Interviewer: How does a nanobody hold on to a mostly helical surface where small hydrophobic side chains and aromatic rings lie among amides and acids? That is the problem posed by this site on a DUF4649 domain-containing protein from Lactobacillales.

The target sequence is: MLEIHYSIGDSNEQVKTYEKASDFVAAQYKEVPDLQDNYRVIKALIDGKEVQLEESSIGGLFTYLNTK

The starting nanobody is: EVQLVESGGGLVQPGGSLTLSCAASGFVSDIKIEAWYRQAPGKKRELVAGINDGGLRFYMDSVKGRFTISRDNAKNSVYLQMNSLRAEDTAVYYCAAGYSVRKRSIDYWGQGTLVTVSS

A model of the two together, with the target as the first chain:
């Protein structure tokens, strides 16, 4: 399970979950992606384990998941 | 430059199966993502399935459980196994390759192969 804690600008933390990381990847290929690349990622967890991102944004998370 | 050549399209009955193949040639070492898109009449081209450099496979919801993408790096080829085909899967299927996963942009397209699902 992928769990994404993110914010839009300086807004309050929001959470989005996906059954698999691949579901998030596919969702970003939609005509209107689920989350904008510039949203800030506060933390992301895969099966409860926090991942370490080089860039703490949705775009950074997307890149991380596609380059491993 | 990269060239992509699709094959395997055709006419199939609902519930049937078909395997699409995409052979890549040229400077393929820098490709970071390979994918299948499709375009039905009167609709925009949409992602069907993709596979990244690390082997992560992803699928649109409408094809999950029915389609499987795979890659044979020795042959520089990508495959789409399509099972339990439905009329709404009728489309021209395009092989696609890109250098940048971040932008989700496609740098090379194949010519397309027609898949028709009809009784």
């Amino acid at each position: 399970m992928l769990e994404i804690h993110y914010s839009i600008g300086d807004s309050n933390e929001q959470v989005k979950t996906y059954e698999k990381a691949s579901d998030f990847v596919a969702a970003q290929y939609k005509e209107v992606p689920d989350l904008q690349d510039n949203y800030r990622v506060i933390k992301a967890l895969i099966d409860g384990k926090e991942v370490q991102l080089e860039e703490s944004s949705i775009g950074g998370l997307f890149t991380y998941l596609n380059t491993k | 430059e990269v060239q992509l050549v699709e094959s395997g399209g055709g006419l199939v009955q609902p519930g049937g199966s078909l395997t699409l193949s995409c052979a890549a040639s040229g400077f393929v070492s820098d490709i970071k993502i390979e994918a299948w898109y499709r375009q039905a009449p009167g609709k925009k081209r949409e992602l069907v399935a993709g596979i990244n450099d690390g082997g992560l496979r992803f699928y649109m919801d409408s094809v999950k459980g029915r389609f499987t993408i795979s890659r044979d790096n020795a042959k520089n080829s990508v495959y789409l196994q399509m099972n339990s085909l439905r009329a709404e899967d009728t489309a021209v299927y395009y092989c696609a390759a890109g250098y940048s996963v971040r932008k989700r942009s496609i740098d090379y397209w194949g010519q397309g192969t027609l898949v028709t699902v009809s009784s």

Designer: It has to cover the nonpolar parts while finding partners for any polar groups it takes out of water. The structures and changes in binding discussed here are computed predictions, with no laboratory measurement behind them. Numbering runs sequentially along each chain, without an antibody scheme. Each candidate is made from, and compared with, the baseline, meaning the best design so far.

Interviewer: What does S105->T do in the nanobody's CDR3?

Designer: S105 has no consistent contact with the target, and the predicted effect is neutral. Threonine makes none either, which probably explains why its extra methyl is tolerated. Binder N52 loses a hydrogen bond to the backbone of target N66, at no apparent cost. The baseline keeps serine.

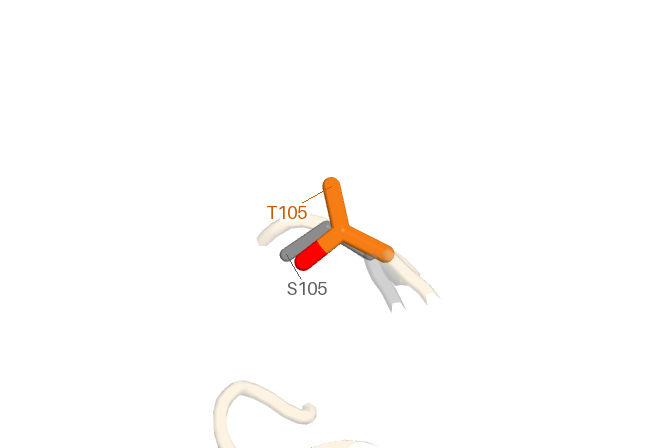
The site of S105->T, with the old side chain gray and the new one orange; target residues, blue in close-ups, are too distant to appear. In every panel, a dashed line is a polar contact in that particular model; the discussion ignores those that don't recur across predictions.

Interviewer: And F58->M, in CDR2?

Designer: The F58 ring lies against target S22, V25, A26 and Y29. Replacing it is expected to hurt badly. The candidate cannot be placed reliably on the target, so I can only infer that a flexible chain is a poor substitute for a broad, rigid ring on this helix face.

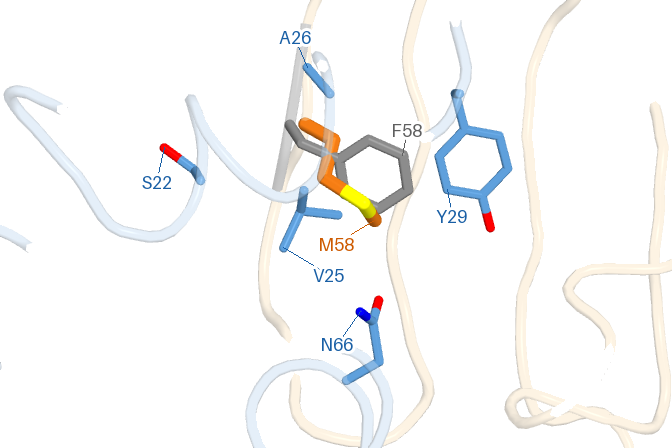
F58->M laid onto the earlier pose, with target S22, V25, A26 and Y29.

Interviewer: What about N52->R in the same loop?

Designer: N52 rests against target N66 and hydrogen-bonds to both its side chain and its backbone. The predicted effect is strongly negative, and no dependable binding arrangement emerges. Arginine can donate hydrogen bonds too, but it is probably too long for a spot that suits a compact amide.

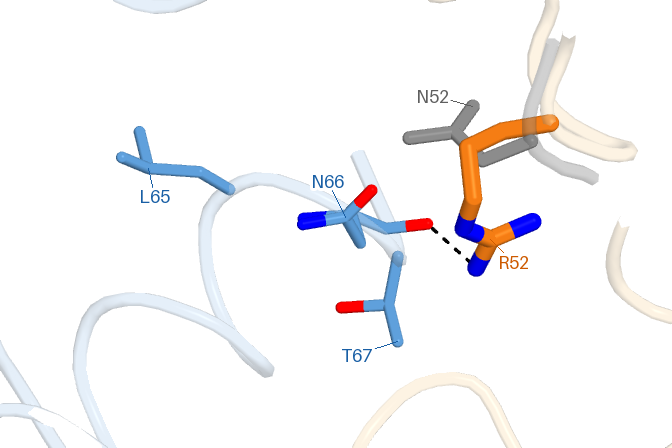
N52->R beside target L65, N66 and T67.

Interviewer: How does R104->M fare in CDR3?

Designer: R104 forms a salt bridge with target D37, hydrogen-bonds to the Q28 backbone, and lies along Q28, Y29 and F62. The mutation is expected to hurt. Its new contacts are uncertain, but methionine offers a long chain without the charged, hydrogen-bonding tip, and that is the likely loss.

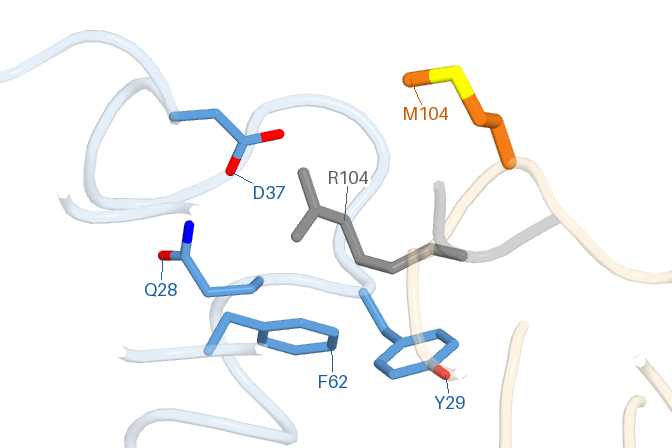
R104->M laid onto the earlier pose, with target Q28, Y29, D37 and F62.

Interviewer: What happens with D53->Y in CDR2?

Designer: D53 only grazes target N66, and the prediction is essentially unchanged. Tyrosine brushes N66 and T67 without settling against either, which suggests an edge position with room to spare. The mutation is not carried forward.

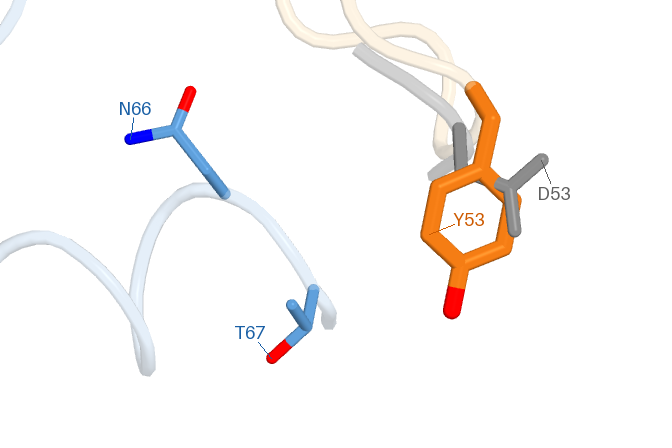
D53->Y near target N66 and T67.

Interviewer: Suppose F58->I and R104->H come together?

Designer: That replaces both the ring over target V25 and A26 and the partner of target D37. The predicted effect is very negative, leaving no trustworthy picture of the complex. Isoleucine lacks a flat face, and histidine is shorter than arginine and mostly uncharged. Either could contribute, and this candidate cannot separate them.

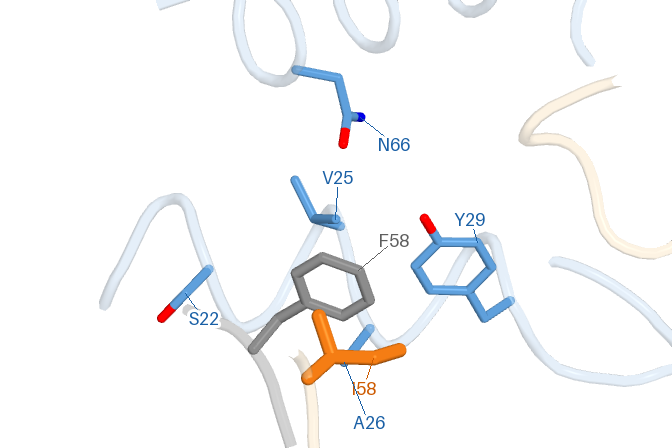
F58->I with target S22, V25, A26 and Y29.

Interviewer: And R104->L alone?

Designer: It removes the arginine that links target D37 and the Q28 backbone, and it is expected to hurt. Leucine finds no lasting contact. Binder V101 gains a backbone hydrogen bond to target Y29, while binder R102 loses its salt bridge with target E55. The nanobody seems to shift without the arginine to anchor it.

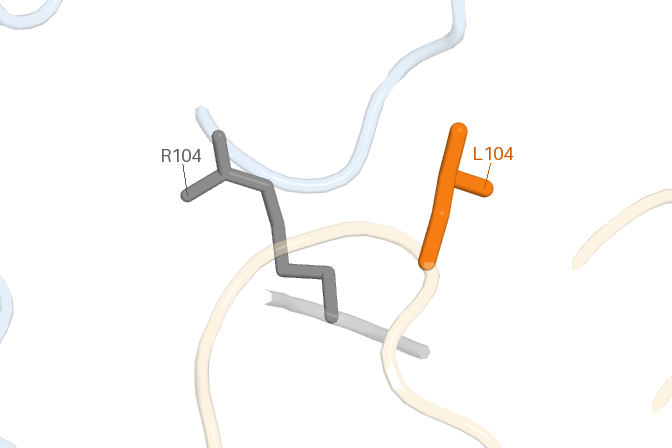
R104->L, with the old binder laid onto the new pose and no target residue near enough to draw.

Interviewer: What does R104->I give?

Designer: Besides its polar bonds, the arginine leans on target Y29 and F62. With isoleucine the predicted effect is strongly negative, and the nanobody's placement is unresolved. Taken with methionine and leucine, this suggests that hydrophobic bulk cannot replace arginine's reach and charge, even beside aromatic rings.

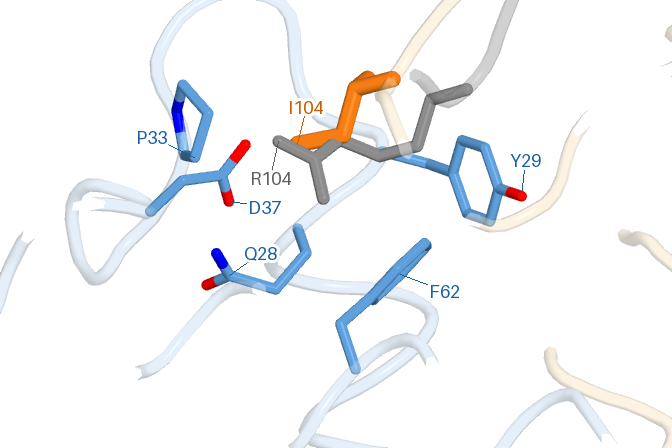
R104->I among target Q28, Y29, P33, D37 and F62.

Interviewer: Back in CDR2, what about L56->M?

Designer: L56 sits against target V25. The predicted effect is positive, and this candidate becomes the baseline. Methionine keeps V25 and extends to target A21 and S22, so its longer, unbranched chain plausibly follows the helix surface better. The gain comes although binder N52 loses its hydrogen bond to the target N66 backbone.

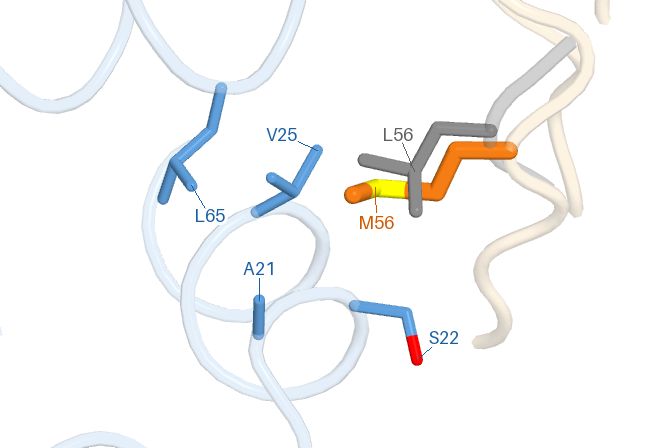
L56->M with target A21, S22, V25 and L65.

Interviewer: With M56 in place, how does F58->M behave?

Designer: The ring still covers target S22, V25, A26 and Y29, and the mutation is again expected to hurt severely. This time the contacts can be read: methionine keeps V25, A26 and Y29 but gives up S22, and binder N52 no longer nestles against target N66. Reaching much of the same patch apparently falls short of filling it as a ring does.

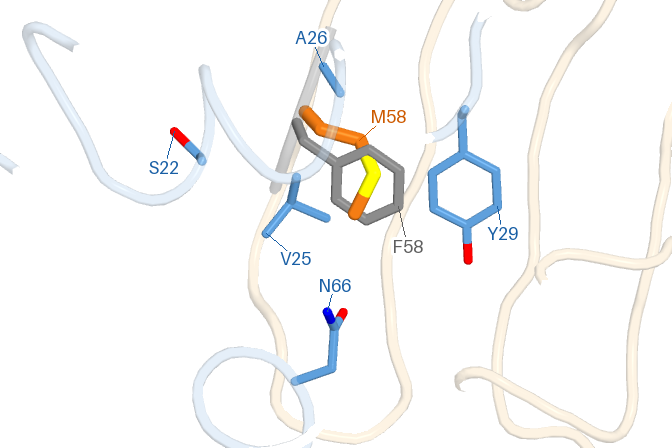
F58->M against target S22, V25, A26, Y29 and N66.

Interviewer: What of D53->G in CDR2 together with K103->S in CDR3?

Designer: D53 skims target N66, and K103 has no regular partner on the target. The pair is expected to help, and both join the baseline. Glycine still only skims N66 and serine stays unengaged, so the contacts do not explain the gain. Glycine's backbone freedom might let CDR2 settle, but neither mutation can be credited alone.

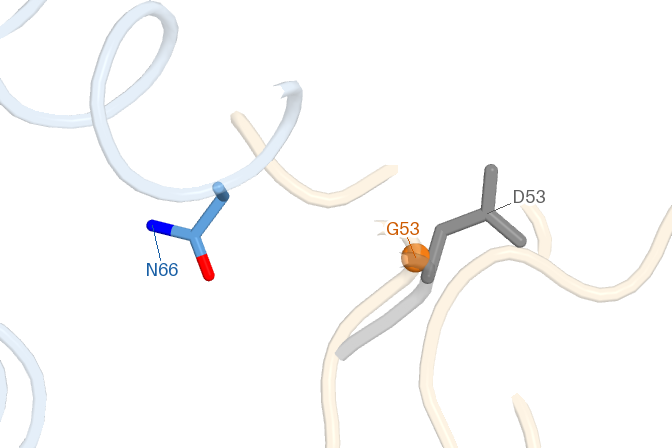
D53->G next to target N66.

Interviewer: What if the nanobody then takes M56->L?

Designer: M56 spans target A21, S22 and V25. Going back to leucine has a negative predicted effect, so methionine stays. Leucine touches S22 and V25 but misses A21. The comparison now agrees in both directions, supporting the idea that reach along this helix matters.

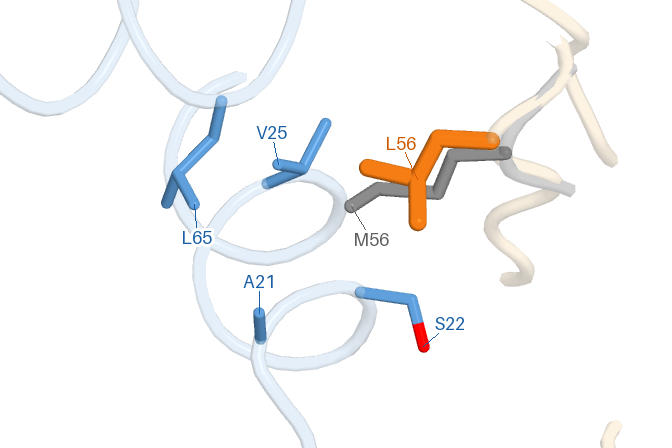
M56->L with target A21, S22, V25 and L65.

Interviewer: How about K32->P in CDR1?

Designer: K32 makes no persistent contact with the target. The predicted effect is positive, and proline enters the baseline. It makes no such contact either, so any explanation is indirect. Proline restricts the backbone and might hold CDR1 in a shape suited to binding.

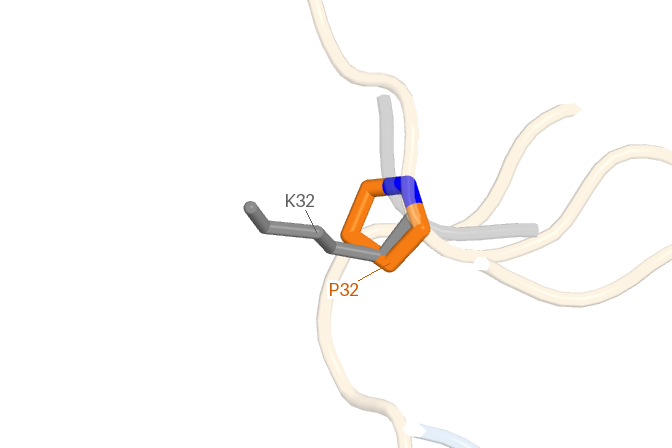
K32->P, with no target residue close enough to show.

Interviewer: And Y59->V, at the end of CDR2?

Designer: Y59 has only a glancing contact with target A26. The mutation is expected to hurt greatly. Valine has the same marginal contact, so the interface offers no direct explanation. Perhaps the aromatic ring supports the nanobody's local structure and helps position its neighbour F58.

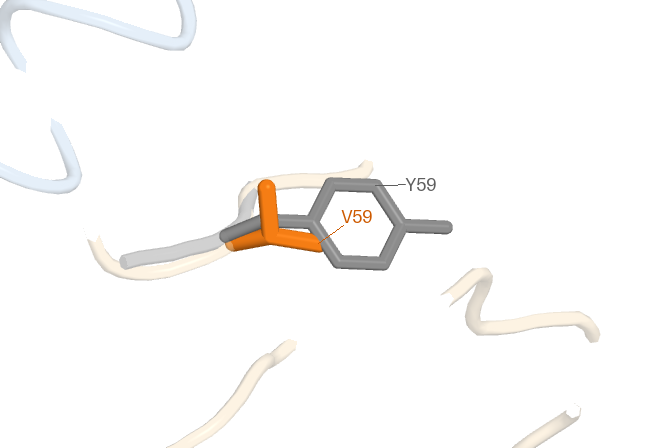
Y59->V, with no target residue within drawing range.

Interviewer: What does R102->Y do in CDR3?

Designer: R102 makes a salt bridge with target E55 and rests on target G59. The predicted effect is about nil, and the baseline keeps arginine. Tyrosine lies against target T63 instead. That contact may offset the lost ones, or the salt bridge may contribute little, as is common for charge pairs exposed to water.

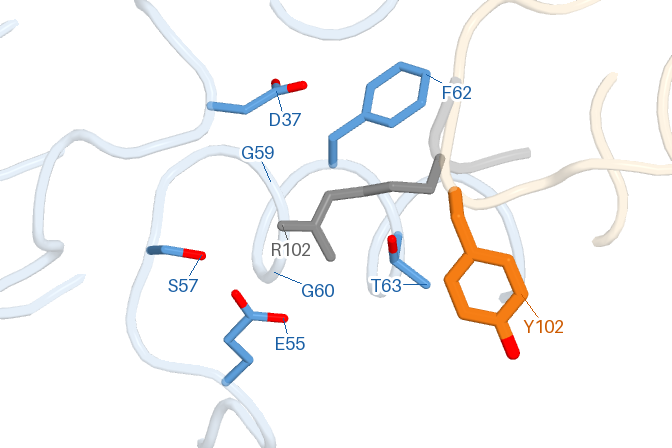
R102->Y near target E55, G59, F62 and T63.

Interviewer: What about I33->P in CDR1, combined with R104->N?

Designer: In this baseline I33 lightly brushes target Y29 and N66, while R104 engages target Q28, Y29, D37 and F62. The predicted effect is heavily negative. The new proline has no stable contact, and the asparagine hydrogen-bonds to the backbone of target K30 and E31 and touches the target's own P33.

Elsewhere, binder E34 and Y37 gain hydrogen bonds to target Y29, and binder L47 meets target A26. Binder N52 loses its hydrogen bond to target N66, and binder V101 and R102 come away from target N66 and G59, respectively. It looks like a shift into a poorer arrangement, though neither mutation's share is isolated.

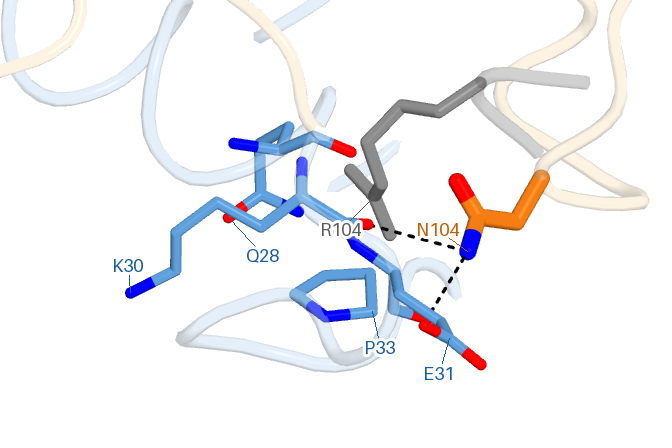
R104->N, with the old binder laid onto the new pose, beside target Q28, K30, E31 and P33.

Interviewer: How does Y59->F come out?

Designer: The tyrosine, as before, just reaches target A26. This mutation is expected to help and is carried into the baseline. Phenylalanine's contact is equally faint, so the cause is not evident there. Set beside valine, it suggests that the position benefits from the ring and does better without the hydroxyl.

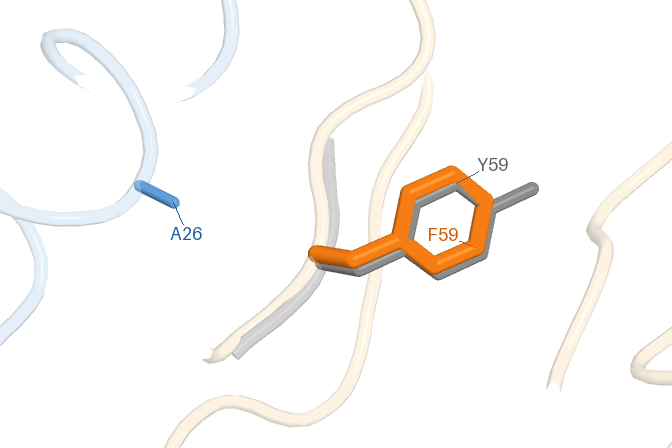
Y59->F near target A26.

Interviewer: And F58->N?

Designer: F58 continues to cover target S22, V25, A26 and Y29. The predicted effect is sharply negative, and phenylalanine stays. No convincing bound position appears. A small polar amide is presumably ill suited to covering this largely nonpolar patch.

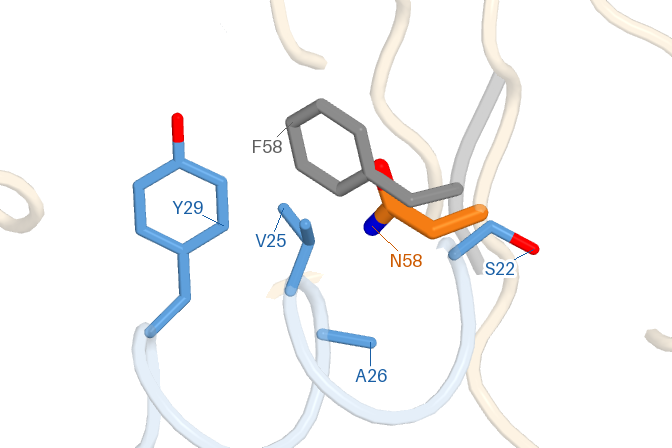
F58->N with target S22, V25, A26 and Y29.

Interviewer: Which design stands highest overall?

Designer: The one carrying K32->P, D53->G, L56->M, Y59->F and K103->S. Its predicted binding is far better than the starting nanobody's, and its interface is modelled with confidence.

Its sequence is: EVQLVESGGGLVQPGGSLTLSCAASGFVSDIPIEAWYRQAPGKKRELVAGINGGGMRFFMDSVKGRFTISRDNAKNSVYLQMNSLRAEDTAVYYCAAGYSVRSRSIDYWGQGTLVTVSS

In this complex, binder G53 makes a backbone-to-backbone hydrogen bond with target N66, and the backbone of binder V101 also bonds to N66. Binder N52 bonds to N66 and to the backbone of target L65, a residue that binder M56 now touches as well.

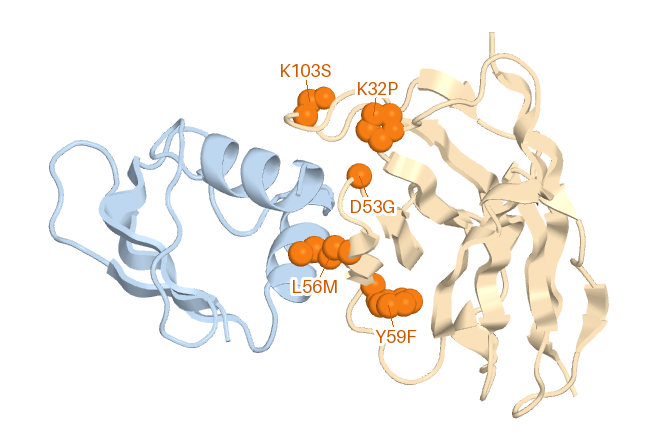
The whole final complex, with the target pale blue, the binder pale orange, and side chains that differ from the start as orange spheres.

Interviewer: So what does this target want from a binder?

Designer: The predictions favor an interface built on binder F58, R104 and N52. Position 58 wants a flat aromatic ring over the target helix from S22 to Y29. Position 104 wants arginine, long enough to run past target Y29 and F62 and able to bond with D37 and the Q28 backbone. At 52 they favor a compact amide facing target N66, although arginine is the only alternative compared.

Around that core they prefer methionine at binder 56, reaching toward target A21, along with phenylalanine at 59, proline at 32, and G53 and S103 as a pair. Residues with little direct contact can therefore still matter. Binder 102 tolerates tyrosine, and 105 tolerates threonine. In the framework, K44 and K64 pair with target E31 and D23, and L47 lies against target A26 and Y29, but no candidate tests their importance.

The predictions argue against giving up the ring at binder 58 or 59, putting a long charged chain at 52, or placing a shorter, uncharged side chain at 104.